Side-chain replacements in a nanobody modelled against an MliC family protein

The starting design is a nanobody that sits against strands and loops of its target, an MliC family protein from Paracoccaceae, using all three CDRs and part of its framework. Every structure and effect described here is a computed prediction, not a measurement.

Target: MKRVAALMASGALASGAWAQEPATVPLDYQCENGARFALALDRQDDLIYGAILGRPVLLEHVISGSGARYAERDAADRGGRYELWMKGDEAMLNWTTGEDSLTLLSGCRIVE

Starting design: QVQLVESGGGLVQAGGSLRLSCAASGSLSRFLRAGWYRQAPGKQRELVAAITKRGNIDYADSVKGRFTLSRDNAKNTVYLQMNSLKPEDTAVYYCNVWDGREYWGQGTQVTVSS

Predicted complex (target, then binder):
């Protein structure tokens, strides 16, 4: 009956909306010095995770004046934290200790 | 395509209040950051207040205690309540959201007279 067909149309509406915004976005970077690292943005929890130089990382969204910044939580046993700053289609990887920041990788762009 | 519609700006006397609204097209829950920036004539655009999806909030030092950022996901709207307004708060206020790309509203003028 046509009423059953109308209920099936409701299902199509749900799938169309979510197909354009994947829950996990790959962030596969290559930087100006040739270094590469692969991370993933979890849109549901707003976290970036992956590995940098063989070390697992979990980066949390912090407020920035421009672009977007994601940083590890502070941990005393590491002496510092990774910080990813993304602006446009470029990114920069920093190592931050207290108030000091060291740029480790710059000119990083998503590879396809 | 994201559309942002800002409202609530205008002229107000010092000590007064205004409430800015930014209505986003689609669901506000898709954005990982939402907030307000401002630009006074001859100055660079600066953060006023922003909130991330996880609830991290930051305010410019100059507005702490006077301005309050909030969001209403059901109405897809981000609000900035501005109290105890001062002439130095005079600026164009821009709504900003980020979902992997950055989006800006066209701005709403706030003018605070002494």

Numbering runs sequentially along each chain, not by an antibody scheme. CDR2 lies along target residues H61 to I63 and reaches the loop from R43 to D46. L32 of CDR1 rests against target L41, and W98 of CDR3 against target Y70 and M86. Each mutant is compared with the template, the best design so far, which at first is the starting design.

The first mutant is A50->W, in CDR2, where the alanine lies against target I63. Predicted binding is much weaker. The model finds no reliable placement for the nanobody, probably because an indole ring cannot fit where a methyl group sat.

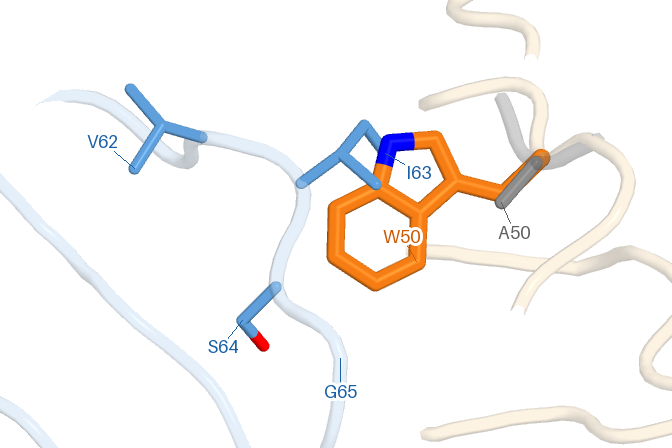
A50->W overlaid on the template's pose near target V62 to G65, with the old side chain gray, the new one orange and target residues blue. The close-ups each come from a single predicted structure, whose polar contacts are dashed; the discussion ignores those that don't recur across predictions.

R54->G removes a CDR2 arginine that hydrogen-bonds to the target's D45 backbone and leans on its D46 and L47, though close to the positive R73. Computed binding drops sharply. The binding mode becomes uncertain, suggesting that the long side chain helps anchor the loop.

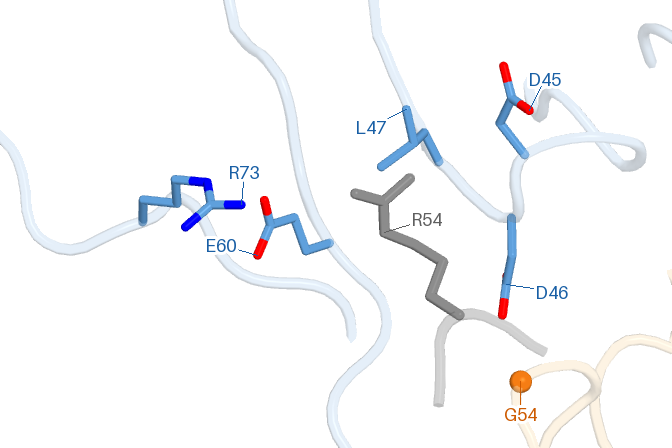
R54->G beside target D45, D46, L47, E60 and R73.

A50->G + I57->T changes the alanine against target I63 and a CDR2 isoleucine with no lasting target contact. Predicted affinity increases, and this mutant becomes the template. Both new residues only graze target I63, while binder R33 gains contact with target H61. Extra room may let the surfaces settle together, but neither replacement can be credited alone.

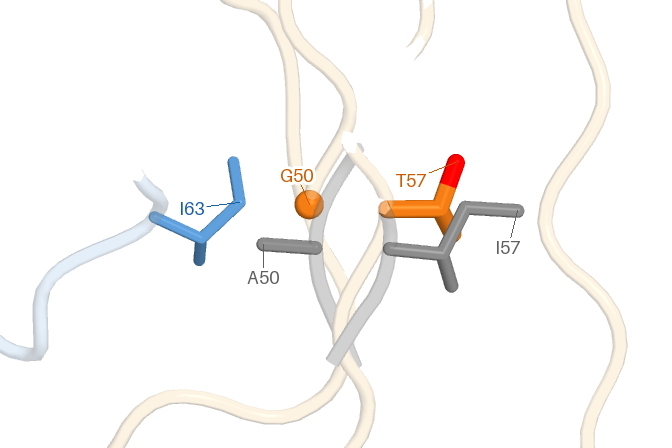
A50->G + I57->T beside target I63.

R33->E + G50->A restores that alanine and reverses the charge of a CDR1 arginine, which rests on target H61 and I63 and hydrogen-bonds to the G67 backbone. The pair is expected to reduce affinity greatly. E33 hydrogen-bonds to target H61 and A50 presses on I63, but the bond to G67 goes, as do those from binder Y37 and K53 to the target's S64 and Q44 backbones. Either replacement could be responsible.

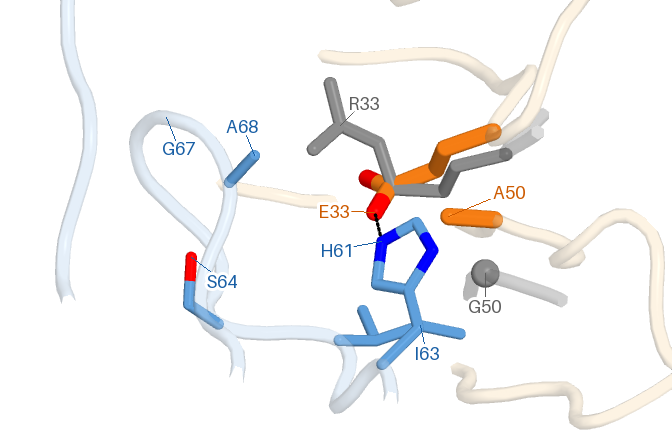
R33->E + G50->A among target H61, I63, S64, G67 and A68.

L32->I alters the CDR1 leucine nestled against target L41, R43 and D46. Predicted binding falls steeply, and no dependable complex emerges. The two residues are isomers, so shape is the likely cause: isoleucine branches next to the backbone and may not fit the same space.

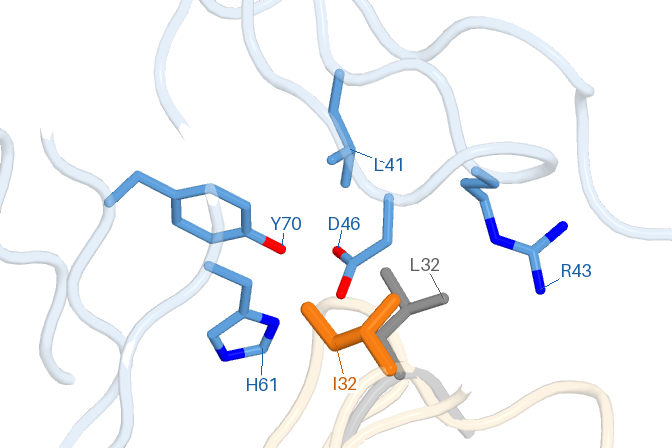
L32->I overlaid on the template's pose near target L41, R43, D46, H61 and Y70.

In K53->L, the original CDR2 lysine touches target D46 and hydrogen-bonds to the backbones of R43 and Q44. Computed binding goes far down. Leucine keeps the D46 contact but has no amino group to offer the backbone carbonyls, which probably explains the loss.

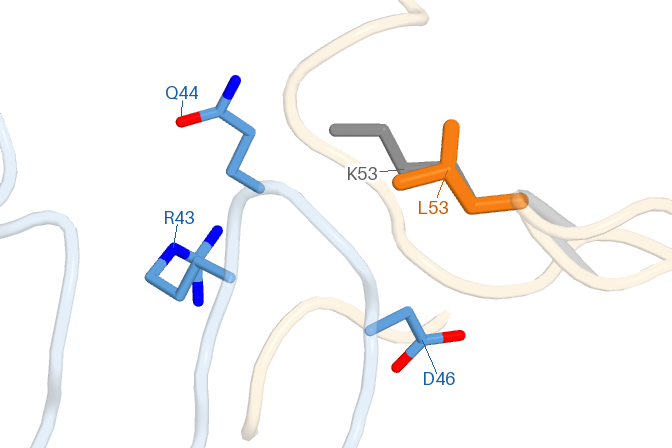
K53->L beside target R43, Q44 and D46.

D99->N neutralizes a CDR3 aspartate lying near the like-charged target E21. Predicted affinity decreases. N99 makes a backbone hydrogen bond to target R43 and the apparent repulsion is gone, so the contacts do not explain the result.

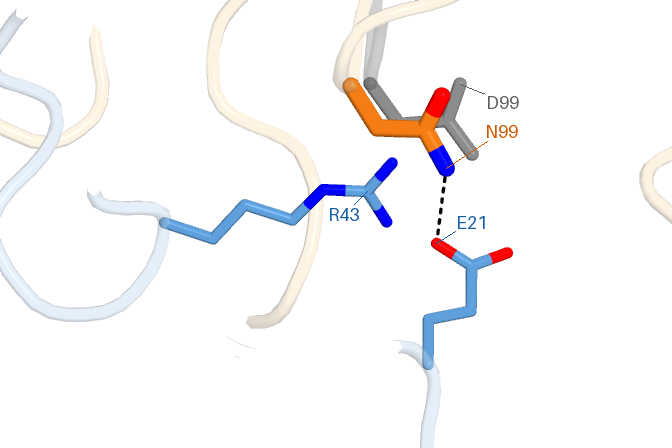
D99->N with target E21 and R43.

R54->G is now made in the template carrying G50 and T57, where the arginine lies along target D45, D46 and L47 and still bonds to the D45 backbone. Predicted binding is greatly reduced. The glycine holds no lasting contact, and neighboring K53 loses target D46. A new bond from binder E102 to the target's G67 backbone evidently cannot compensate.

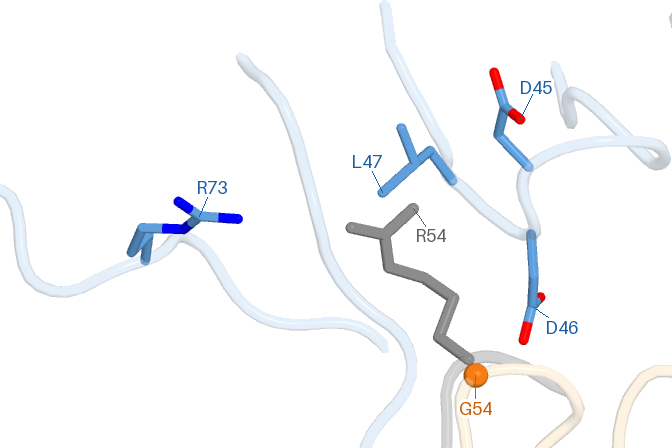
R54->G near target D45, D46, L47 and R73.

W98->M replaces the CDR3 tryptophan that covers target H61, A68, Y70 and M86. A large loss of affinity is expected, and the nanobody can no longer be placed with confidence. Methionine is hydrophobic too, but presumably too narrow and flexible to stand in for a broad ring.

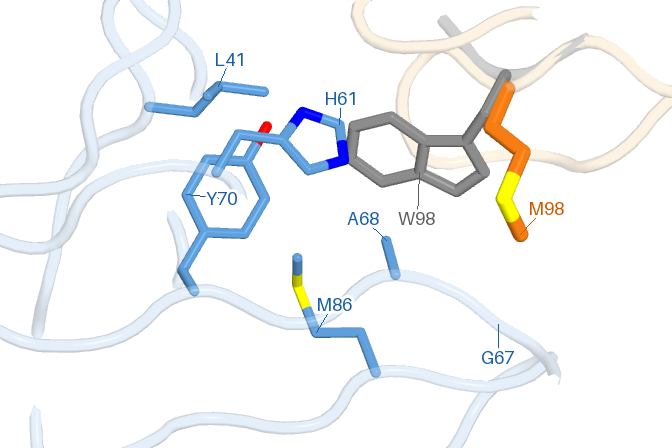
W98->M overlaid on the template's pose near target H61, A68, Y70 and M86.

D58->T changes a CDR2 aspartate resting on target I63. Predicted binding is far weaker. The nanobody shifts, T58 has no persistent target contact, and binder K53 loses its bond to the target's Q44 backbone. Threonine's branched shape may sit poorly here.

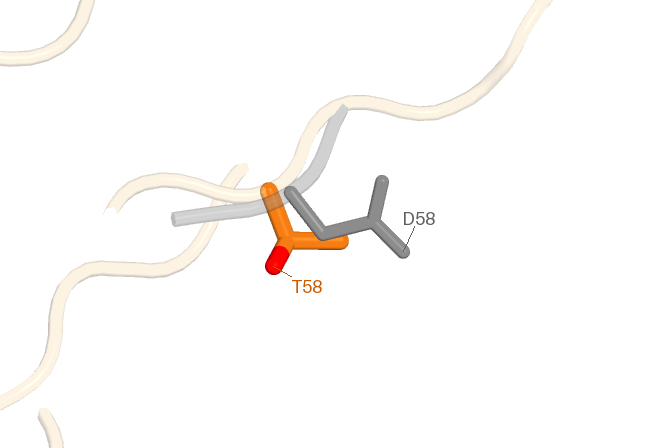
D58->T, with the earlier binder overlaid on the new pose and no target residue near enough to draw.

D58->G removes the same aspartate's side chain from target I63 altogether. Computed binding goes up, making this the new template. G58 only brushes I63. Binder R54 gains a salt bridge and N56 a hydrogen bond, both to target E60, and framework L47 takes over from Y37 against target G65. Since threonine also removes the charge, the benefit more likely comes from room or backbone freedom.

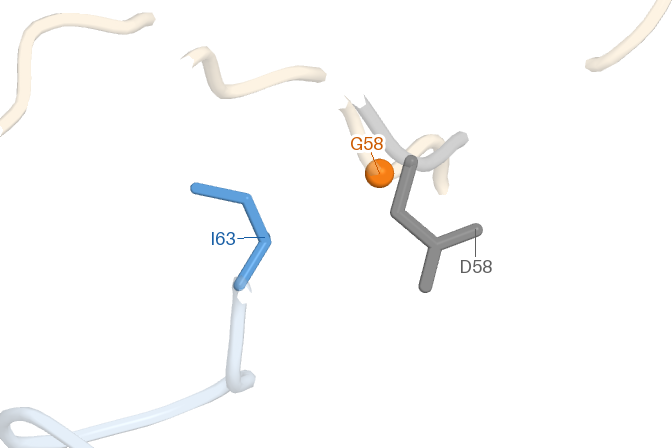
D58->G beside target I63.

G58->K + G100->R puts long, positive side chains in place of CDR2 and CDR3 glycines that skim target I63 and R43, respectively. Predicted affinity decreases sharply, with no trustworthy arrangement of the complex. Crowding at target I63 or repulsion from R43 is plausible, but the two replacements cannot be separated.

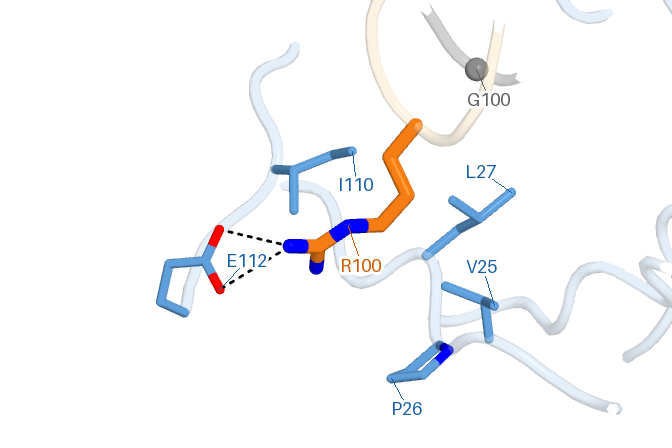
The G100->R replacement, with target V25, P26, L27, I110 and E112.

T52->F enlarges a CDR2 threonine lying across target H61, V62 and I63. Predicted binding is much reduced. The phenylalanine touches the same residues, but binder R33 loses target H61 and I63, and binder L47 loses G65. The ring probably holds its neighbors away from the surface.

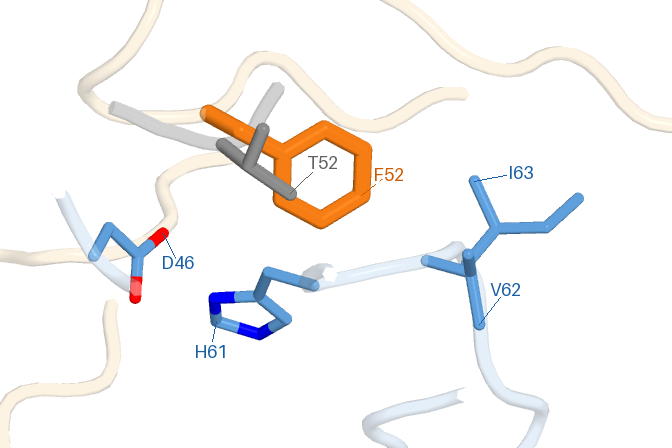
T52->F with target D46, H61, V62 and I63.

R54->L replaces the arginine that now pairs with target E60 as well as holding D45, D46 and L47. Computed binding goes down. Leucine makes only glancing contact with target D45, while binder K53 loses D46 and N56 loses its bond to E60. A nonpolar side chain appears unable to sustain this polar network.

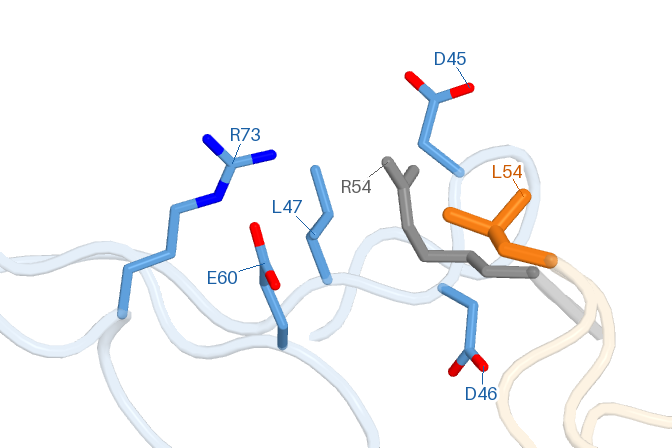
R54->L beside target D45, D46, L47, E60 and R73.

I51->V shortens a CDR2 residue at the very edge of target I63. Predicted binding is essentially unchanged, and the template keeps isoleucine. Valine makes the same faint contact, so the missing methyl group probably contributes little.

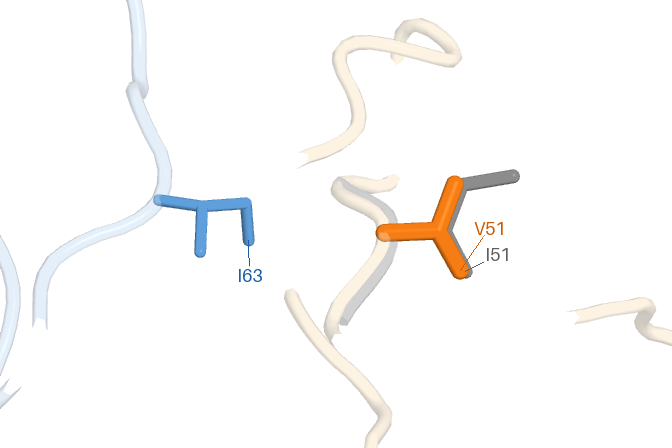
I51->V near target I63.

G100->L adds a hydrophobic side chain to the CDR3 glycine that skims target R43. It is expected to enhance affinity, and it joins the template. L100 settles against target V25 and L41, probably burying nonpolar surface that glycine left uncovered.

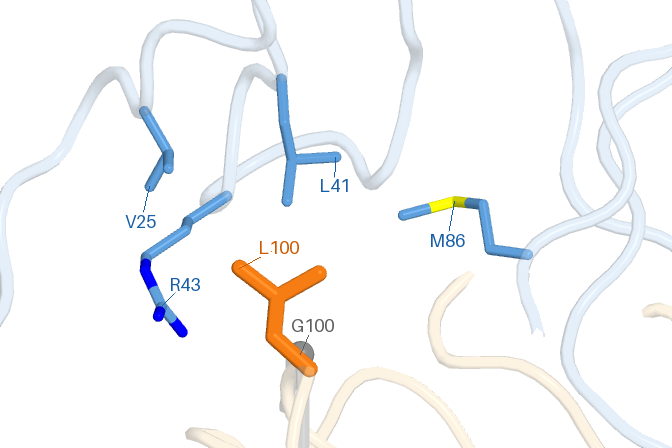
G100->L among target V25, L41, R43 and M86.

G50->L puts leucine at the CDR2 glycine that just reaches target I63. Predicted binding is weaker. L50 presses on I63, but binder R33 and T52 lose that residue, and T52 also loses target V62. Leucine seems to act as a wedge, outweighing new links from binder R30, Y37 and D99 to target E21, G65 and R43, respectively.

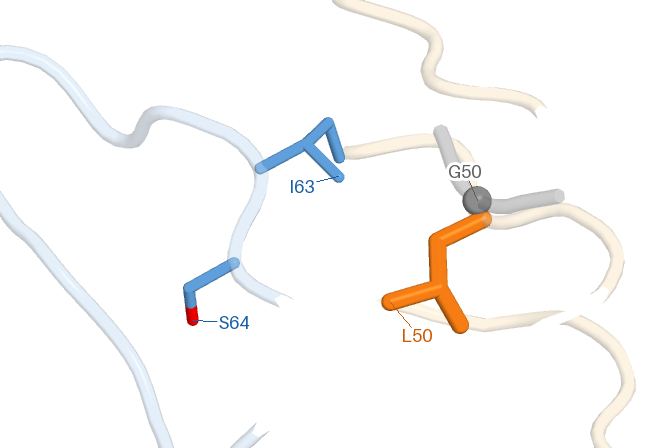
G50->L beside target I63 and S64.

G50->W places tryptophan at the same lightly touching glycine. Computed binding falls a long way. W50 meets target I63, binder D99 again pairs with target R43, and R33 and T52 lose the same contacts as with leucine. The heavier penalty fits a site with little room.

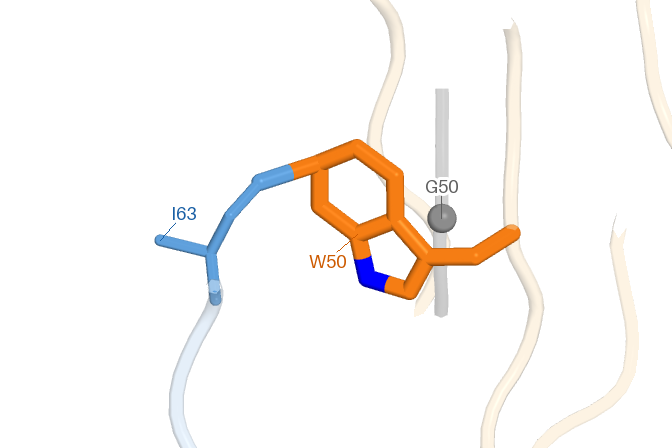
G50->W beside target I63.

The best design overall carries A50->G + I57->T + D58->G + G100->L. Its predicted binding is much stronger than that of the starting design, and its interface is modelled with confidence.

Final design: QVQLVESGGGLVQAGGSLRLSCAASGSLSRFLRAGWYRQAPGKQRELVAGITKRGNTGYADSVKGRFTLSRDNAKNTVYLQMNSLKPEDTAVYYCNVWDLREYWGQGTQVTVSS

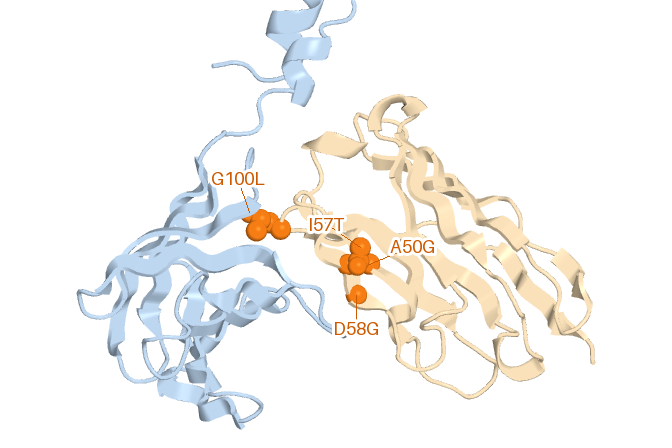
The whole final complex, with the target pale blue, the binder pale orange and the side chains that differ from the start shown as orange spheres.

Against this target, the predictions favor well-fitted hydrophobic side chains at three binder positions: leucine at 32 against target L41, tryptophan at 98 over H61, A68, Y70 and M86, and leucine at 100 against V25 and L41. Along the target's R43 to D46 loop and at E60, they favor long, positive hydrogen-bond donors, binder K53 and R54, with N56 alongside. Binder R33 bonds to the target's G67 backbone, although its contribution is never tested alone, and aspartate is preferred to asparagine at 99 for reasons that remain unclear.

Around target I63, the predictions favor small residues: glycine at binder positions 50 and 58 and threonine at 52. They disfavor bulk at 50 or 52, threonine at 58, loss of the polar side chains at 53 and 54, and even the seemingly mild exchanges to isoleucine at 32 and methionine at 98.